# An antibody Fv against a Corynebacterium DUF4926 protein

The target was a DUF4926 domain-containing protein from Corynebacterium, and the sequence used may represent just one domain. Its binding site combined an acidic loop with strands bearing both aliphatic and acidic side chains.

Target: MPFNLFQTVRLTTDIPADESIDPPEPALSAGTTGTVVDLLDGTAYLVEFADDQGRTIALPALTEDQITRA

Starting Fv: VH: QVQLQESGPGLVKPSETLSVTCTVSGGSVSSLKYWWGWIRQPPGKGLEWIGSIFGRRITYYNPSLKSRVTISVDTSKNQFSLKLSSVTAADTAVYYCARHGRQISDDGPHVIPGAMDHWGQGTLVTVSS VL: DIQMTQSPSTLSASVGDSVTITCRASQSISSKLAWYQQKPGKAPKLLIYKASTLQSGVPSRFSGSGSGTEFTLTISSLQPDDFATYYCQQSYDTPLTFGQGTKLEIK

This is the structural model for those sequences.
């Protein structure tokens, strides 16, 4: 696993908005930093992106090629 | 279109393990977008959520089933399965598999299952001597 | 666990009527409520999610409203196909829980 639980990571690509999720997730730009909060089976990760008040705004499941060390 | 279909033995003896499999077509059980869940309905009664799995790893189970339940995924067959151990007559029900959307919990950075937008047809499992 | 209570348990109505079914949660669930229709021998079908969002392919005579603890499903201009059992379900927290159901019968 190239990334560990609670590691800070950075998007390598844009992630489009997702209106199917509740609450809806906004688009995220490449370079946005997030925190690994779970290790999914295979090479996928659950990554938290939060606003400046610490509230979770997105929690996408990302593959290892979509993130890099911050 | 995603389609879900349950299969299982129909009859299970008390104290044995109930096993039902859901075959997914028109989509992937490996999806990072959806939860895969099990719901049951005793004859003439309401619906009870059993549990759901996301990312082949994150599972939530109904506490009422007291850890008798296991949900697993077989990616090579595009299936997910329910095992319920130590069954009694109270476990007689129609068992449904379903797909849920993904949600974010209000009180922490974790995913929870949402509304169930696709259901299998259901399979009756009877627990009888 | 969050308990969901539906009322009424049984509702009789005629084709062309408008009816309202109520679902109450034991604590606030925000808008994280779904409505399902179930006909005898069939799986439930999702009608409404997020309290008021109509699922694709569902006729617009179905509508949902509410937030917090009280929610309603309204069916306007009832059609013969609408006579079924309706369930609400919360997805605010696990375990996911359903109301006990409302049977809508033809009068």

HC and LC denote the antibody's heavy and light chains, each numbered sequentially. Nothing was measured: the structures were predicted, and each mutation's effect was inferred from a computed assessment of the interface. Each trial was compared with the parent sequence, the best design up to that point.

## The CDR-H2 and CDR-H3 footprint

The first trial, HC F54K, replaced a CDR-H2 ring that rested against target Ala61. Predicted affinity fell sharply, and no reliable pose emerged. A charged lysine was probably ill suited to this nonpolar patch.

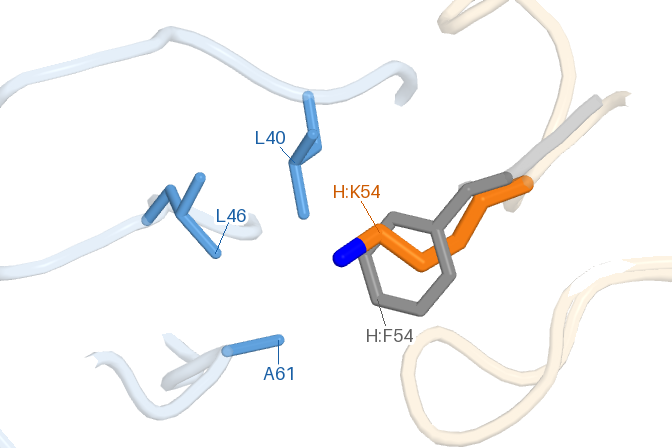
HC F54K is overlaid on the parent's pose near target Leu40, Leu46 and Ala61, with the old side chain gray, the new one orange and the target blue. These views use one predicted model apiece and draw its polar contacts as dashes; the text follows the consensus of the predictions, so the two can differ.

Trial 2 combined HC R102D, Q103V and D107P in CDR-H3. Arg102 had touched target Ile21, formed a salt bridge with Glu25 and hydrogen-bonded to the Leu59 backbone. HC Gln103 had lain against target Asp22, while HC Asp107 had no stable contact. The combination was computed to be highly unfavorable and could not be placed with confidence. Bringing aspartate to an acidic loop was a plausible cause, though the three effects were inseparable.

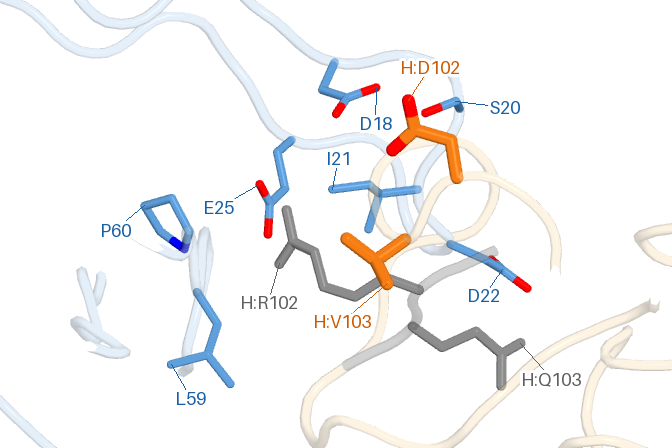
HC R102D and Q103V are overlaid on the parent's pose near target Asp18, Ile21, Asp22 and Glu25.

Next came HC I104M. The isoleucine had packed against target Glu25, Ala58 and Leu59, with a backbone-to-backbone hydrogen bond to Asp22. The mutation was predicted to be harmless, but brought no gain and was not kept. Methionine preserved that bond and most of the packing, trading target Glu25 for Pro23, so another sizable hydrophobic residue apparently served.

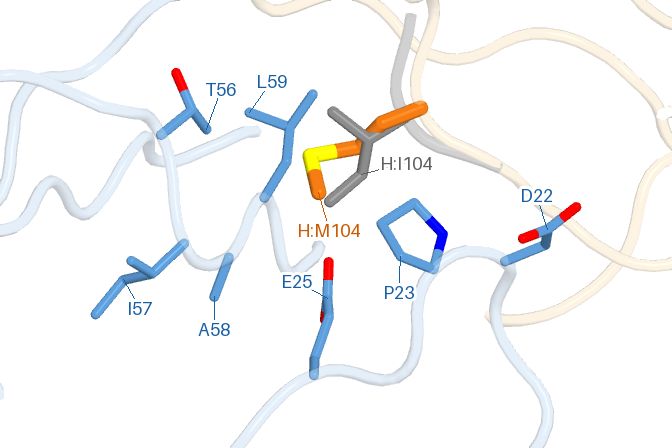
HC I104M is shown with target Asp22, Pro23, Glu25, Ala58 and Leu59.

HC P109L altered a CDR-H3 proline seated on target Val37 and Glu48. This variant was a poorer predicted binder, with an uncertain pose. Leucine is also nonpolar, so proline's compact shape or its restraint of the backbone may have mattered.

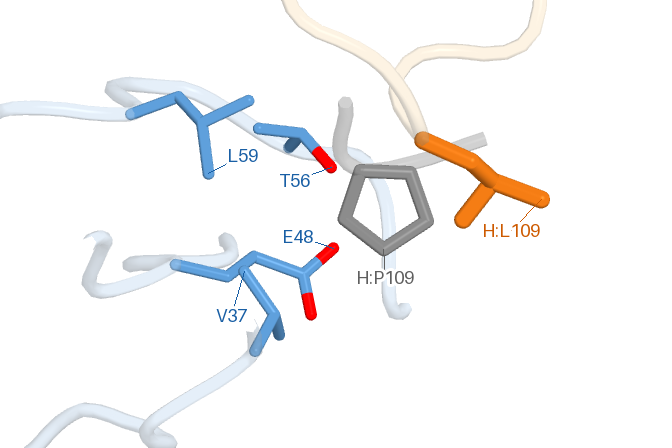
HC P109L appears beside target Val37, Glu48 and Leu59.

Trial 5 made HC R57Q in CDR-H2, where arginine had touched target Leu40 and hydrogen-bonded to the Leu39 backbone. Predicted affinity was essentially unchanged, and the parent sequence stayed. Glutamine only grazed target Leu39, Leu40 and Asp41, and HC Phe54 lost contact with target Ala61. Arginine's charge and hydrogen bond therefore seemed dispensable.

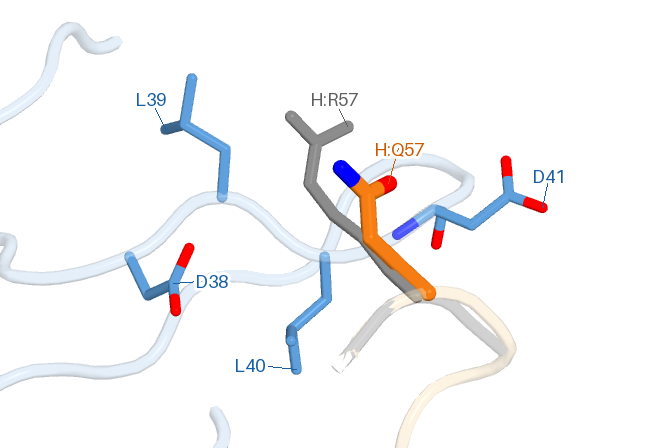
HC R57Q is shown alongside target Leu39, Leu40 and Asp41.

## CDR-H3 at the acidic loop

HC Q103V was then tried alone, replacing the glutamine against target Asp22. Predicted affinity rose, and the variant became the parent sequence. Valine itself hardly reached Asp22, but its neighbors rearranged. HC Arg102 gave up its bonds to target Glu25 and Leu59 for a salt bridge to Asp18 and a backbone hydrogen bond with Asp22, while HC Ile104 exchanged target Ala58 for Pro23. Beta-branched valine may have favored an extended backbone that paired better with the target loop. This also pointed to R102D or D107P as the trouble in trial 2.

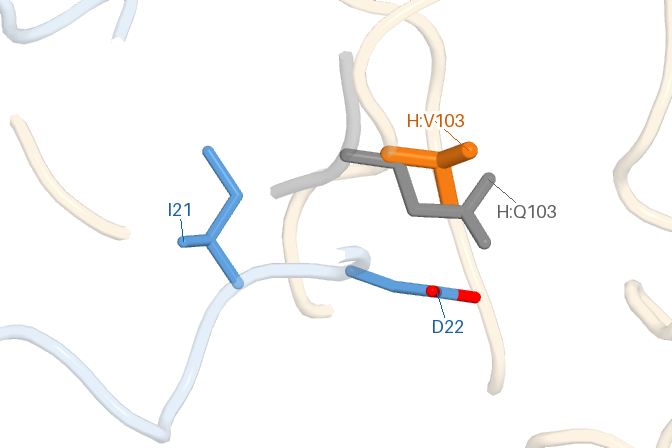
HC Q103V is shown next to target Ile21 and Asp22.

HC R102I followed, removing the arginine that now paired with target Asp18, packed on Ile21 and shared a backbone bond with Asp22. The result was a better predicted binder and was carried forward. Isoleucine kept the packing and backbone bond without the salt bridge. HC Val111 gained contact with target Leu46, and HC Ile104 lost target Pro23. Nonpolar packing on target Ile21 probably counted for more here than positive charge.

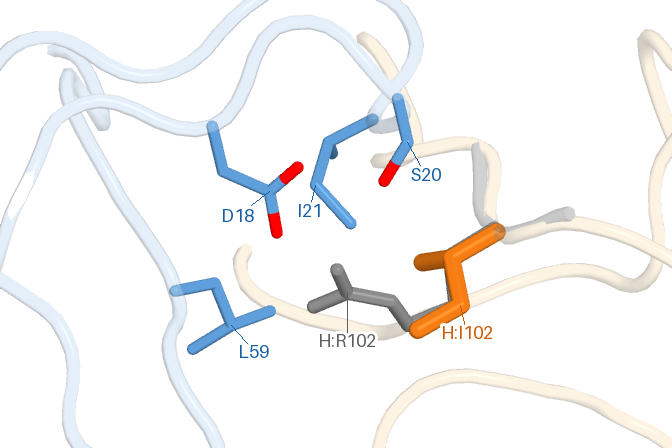
HC R102I is shown among target Asp18, Ser20, Ile21 and Leu59.

## The basic residues of CDR-H1 and CDR-H2

Trial 8, HC R56G, removed a CDR-H2 side chain that packed against target Asp41 and formed a salt bridge with it. The mutation was predicted to be very harmful. The antibody adopted a different pose, in which glycine made no lasting contact. In this sequence, the arginine may have helped fix the orientation.

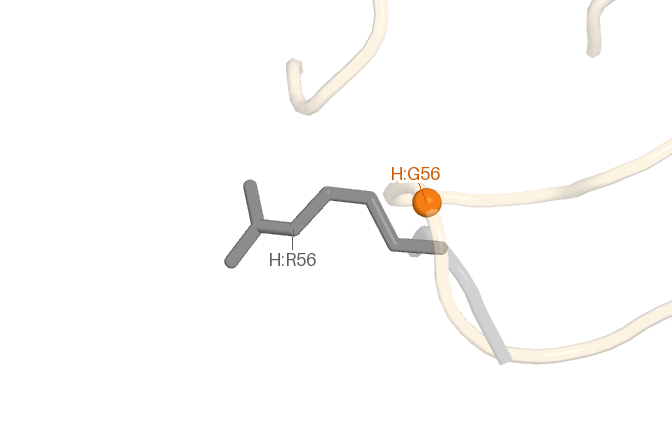
HC R56G is shown with the parent overlaid on the variant's pose and no target residue near enough to draw.

In CDR-H1, HC K33N replaced a lysine that by now formed a salt bridge with target Asp18. Predicted affinity dropped steeply. Asparagine made no consistent contact, and HC Phe54 lost target Ala61. A short, neutral side chain presumably could not stand in for lysine, whose charge may have mattered more with HC Arg102 gone.

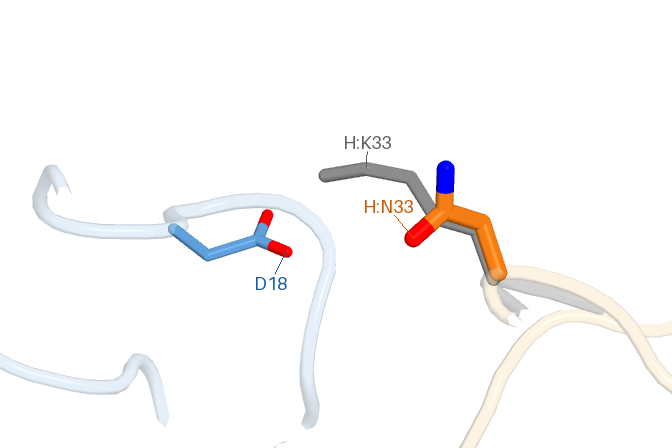
HC K33N is shown with target Asp18.

HC R57F revisited the arginine that touched target Leu40 and bonded to the Leu39 backbone. It was computed to be unfavorable. The ring packed on target Leu40 and Asp41, but HC Phe54 lost target Leu40 and HC Ile58 lost target Asp38. Since glutamine had been tolerated, the rigid ring's disturbance of its neighbors was a likelier cause than the missing charge.

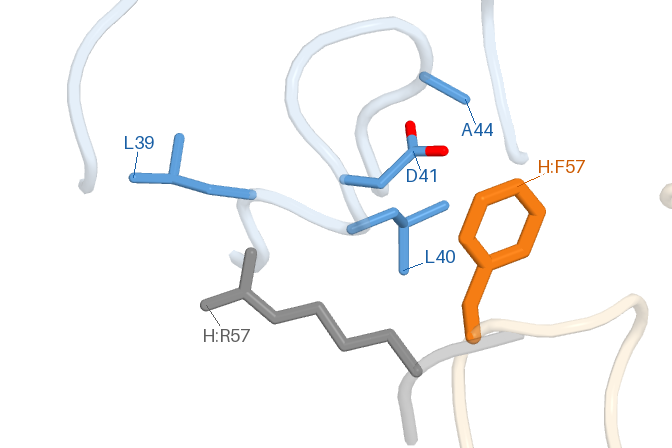
HC R57F is shown against target Leu39, Leu40, Asp41 and Ala44.

## The aliphatic contacts and their surroundings

Trial 11 made HC I104V. In this parent sequence, isoleucine touched target Ile21, Glu25 and Leu59 and retained its backbone bond with Asp22. Valine gave a much poorer predicted binder with no dependable pose. Although only one carbon smaller, it may have been too short to span those contacts.

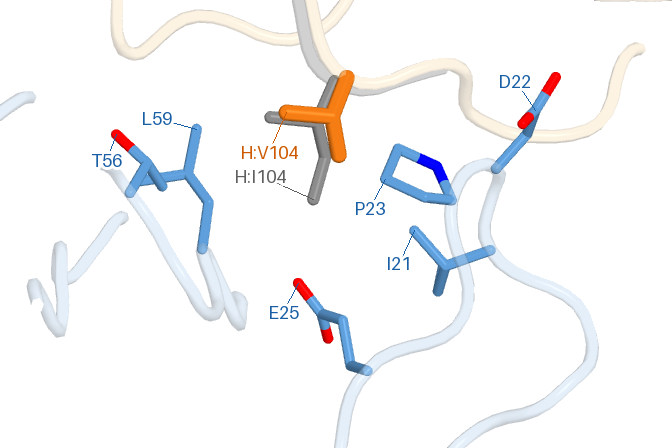
HC I104V is overlaid on the parent's pose near target Ile21, Asp22, Glu25 and Leu59.

HC I104Q replaced the same isoleucine, with the same contacts. Predicted affinity fell a long way. The pose shifted, and glutamine found no stable partner. Together with the earlier tolerance of methionine, this suggested a need for both reach and hydrophobicity.

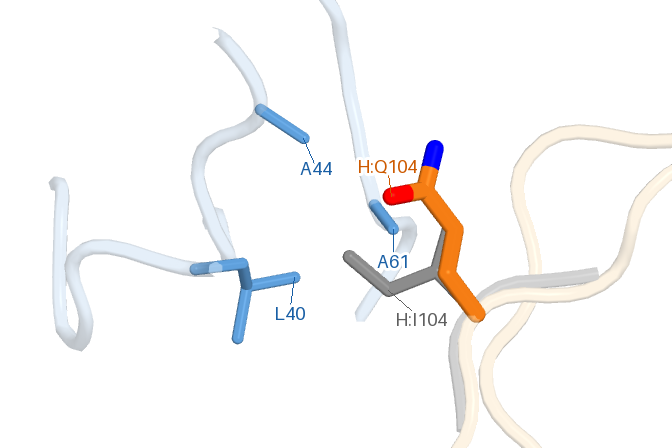
HC I104Q is shown near target Leu40, Ala44 and Ala61, with the parent overlaid on the variant's pose.

Trial 13 joined HC L32V, R57P and P109N. The leucine had touched target Ala61, the arginine Leu39 and Leu40, and the proline Val37, Glu48 and Leu59. The set was predicted to be strongly harmful, and its pose was unresolved. Losing HC Pro109 had been costly before, but shortening the leucine or constraining CDR-H2 could also have contributed.

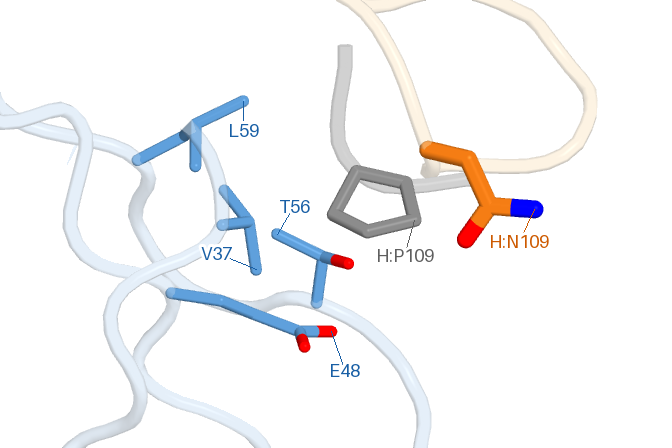
HC P109N is overlaid on the parent's pose near target Val37, Glu48 and Leu59.

HC R56G, T59I and V111L were tested together next. The arginine had paired with target Asp41, the threonine had no regular contact, and the CDR-H3 valine had rested on target Leu46 and Leu59. This combination was computed to be favorable and became the parent sequence. HC Gly56 only brushed target Asp41, HC Ile59 remained out of steady contact, and HC Leu111 packed on the same two target leucines. The larger side chain may have filled that patch better, but no mutation could be credited individually. The contacts did not explain why R56G, so costly alone, was accommodated here.

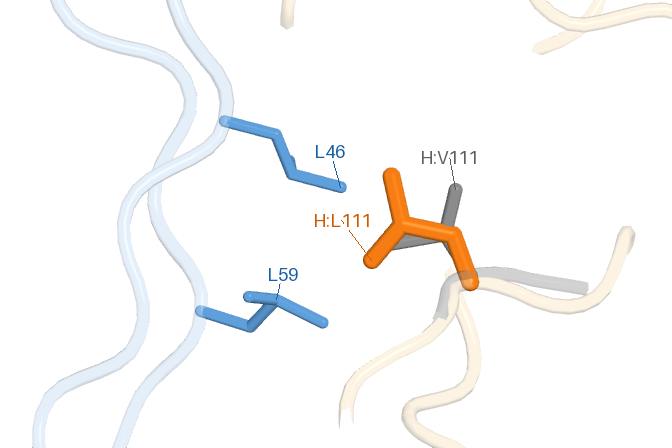
HC V111L is shown against target Leu46 and Leu59.

## Around target Asp41 and Asp22

Trial 15 combined HC G55R and G56H with LC K32W. HC Gly55 had shared a backbone hydrogen bond with target Asp41, which HC Gly56 lightly touched. LC Lys32, in CDR-L1, had packed against target Asp22 and formed a salt bridge with it. Predicted affinity fell markedly, and no trustworthy pose remained. Crowding of the CDR-H2 turn, loss of the salt bridge, or both could have been responsible.

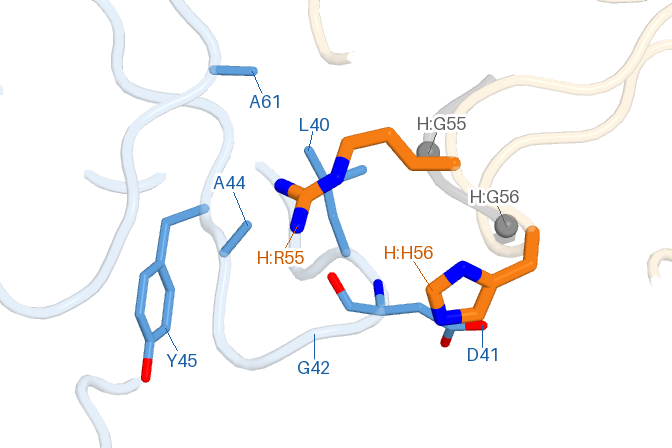
HC G55R and G56H are overlaid on the parent's pose near target Leu40, Asp41, Gly42 and Ala44.

## The interface as a whole

The best design came from trial 14 and carried HC R56G, T59I, R102I, Q103V and V111L. It was a far better predicted binder than the starting Fv, with a confidently modelled interface.

Final Fv: VH: QVQLQESGPGLVKPSETLSVTCTVSGGSVSSLKYWWGWIRQPPGKGLEWIGSIFGGRIIYYNPSLKSRVTISVDTSKNQFSLKLSSVTAADTAVYYCARHGIVISDDGPHLIPGAMDHWGQGTLVTVSS VL: DIQMTQSPSTLSASVGDSVTITCRASQSISSKLAWYQQKPGKAPKLLIYKASTLQSGVPSRFSGSGSGTEFTLTISSLQPDDFATYYCQQSYDTPLTFGQGTKLEIK

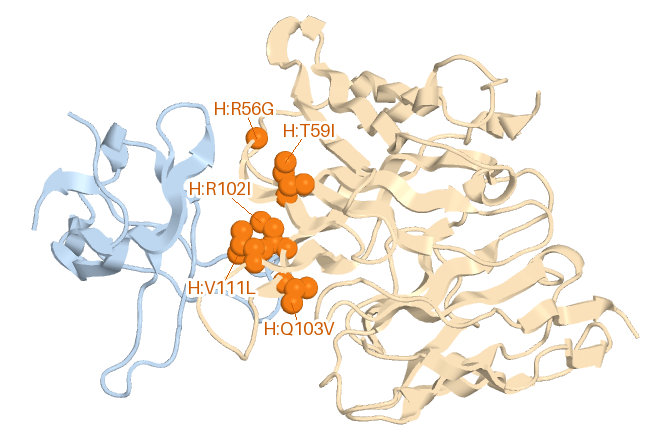
The final complex is shown with the target pale blue, the antibody pale orange and the side chains that differ from the start as orange spheres.

The predictions favored a nonpolar CDR-H3 surface over target Ile21, Val37, Leu46 and Leu59. That meant isoleucine at HC 102, isoleucine or methionine at HC 104, proline at HC 109 and an aliphatic residue at HC 111, with valine at HC 103 apparently helping the backbone pair with target Asp22. HC Phe54 covered target Leu40 and Ala61, flanked by HC Leu32 and Ile58.

Despite the target's acidity, positive charge was favored only selectively. HC Lys33 opposite target Asp18 appeared important, whereas arginine was replaceable at HC 57 and 102. LC Lys32 and HC Gly55 looked worth keeping, although neither was tested alone. The predictions argued against lysine at HC 54, an aromatic ring at HC 57, a small or polar residue at HC 104, replacing HC Pro109, and changing HC Arg56 to glycine without the accompanying mutations.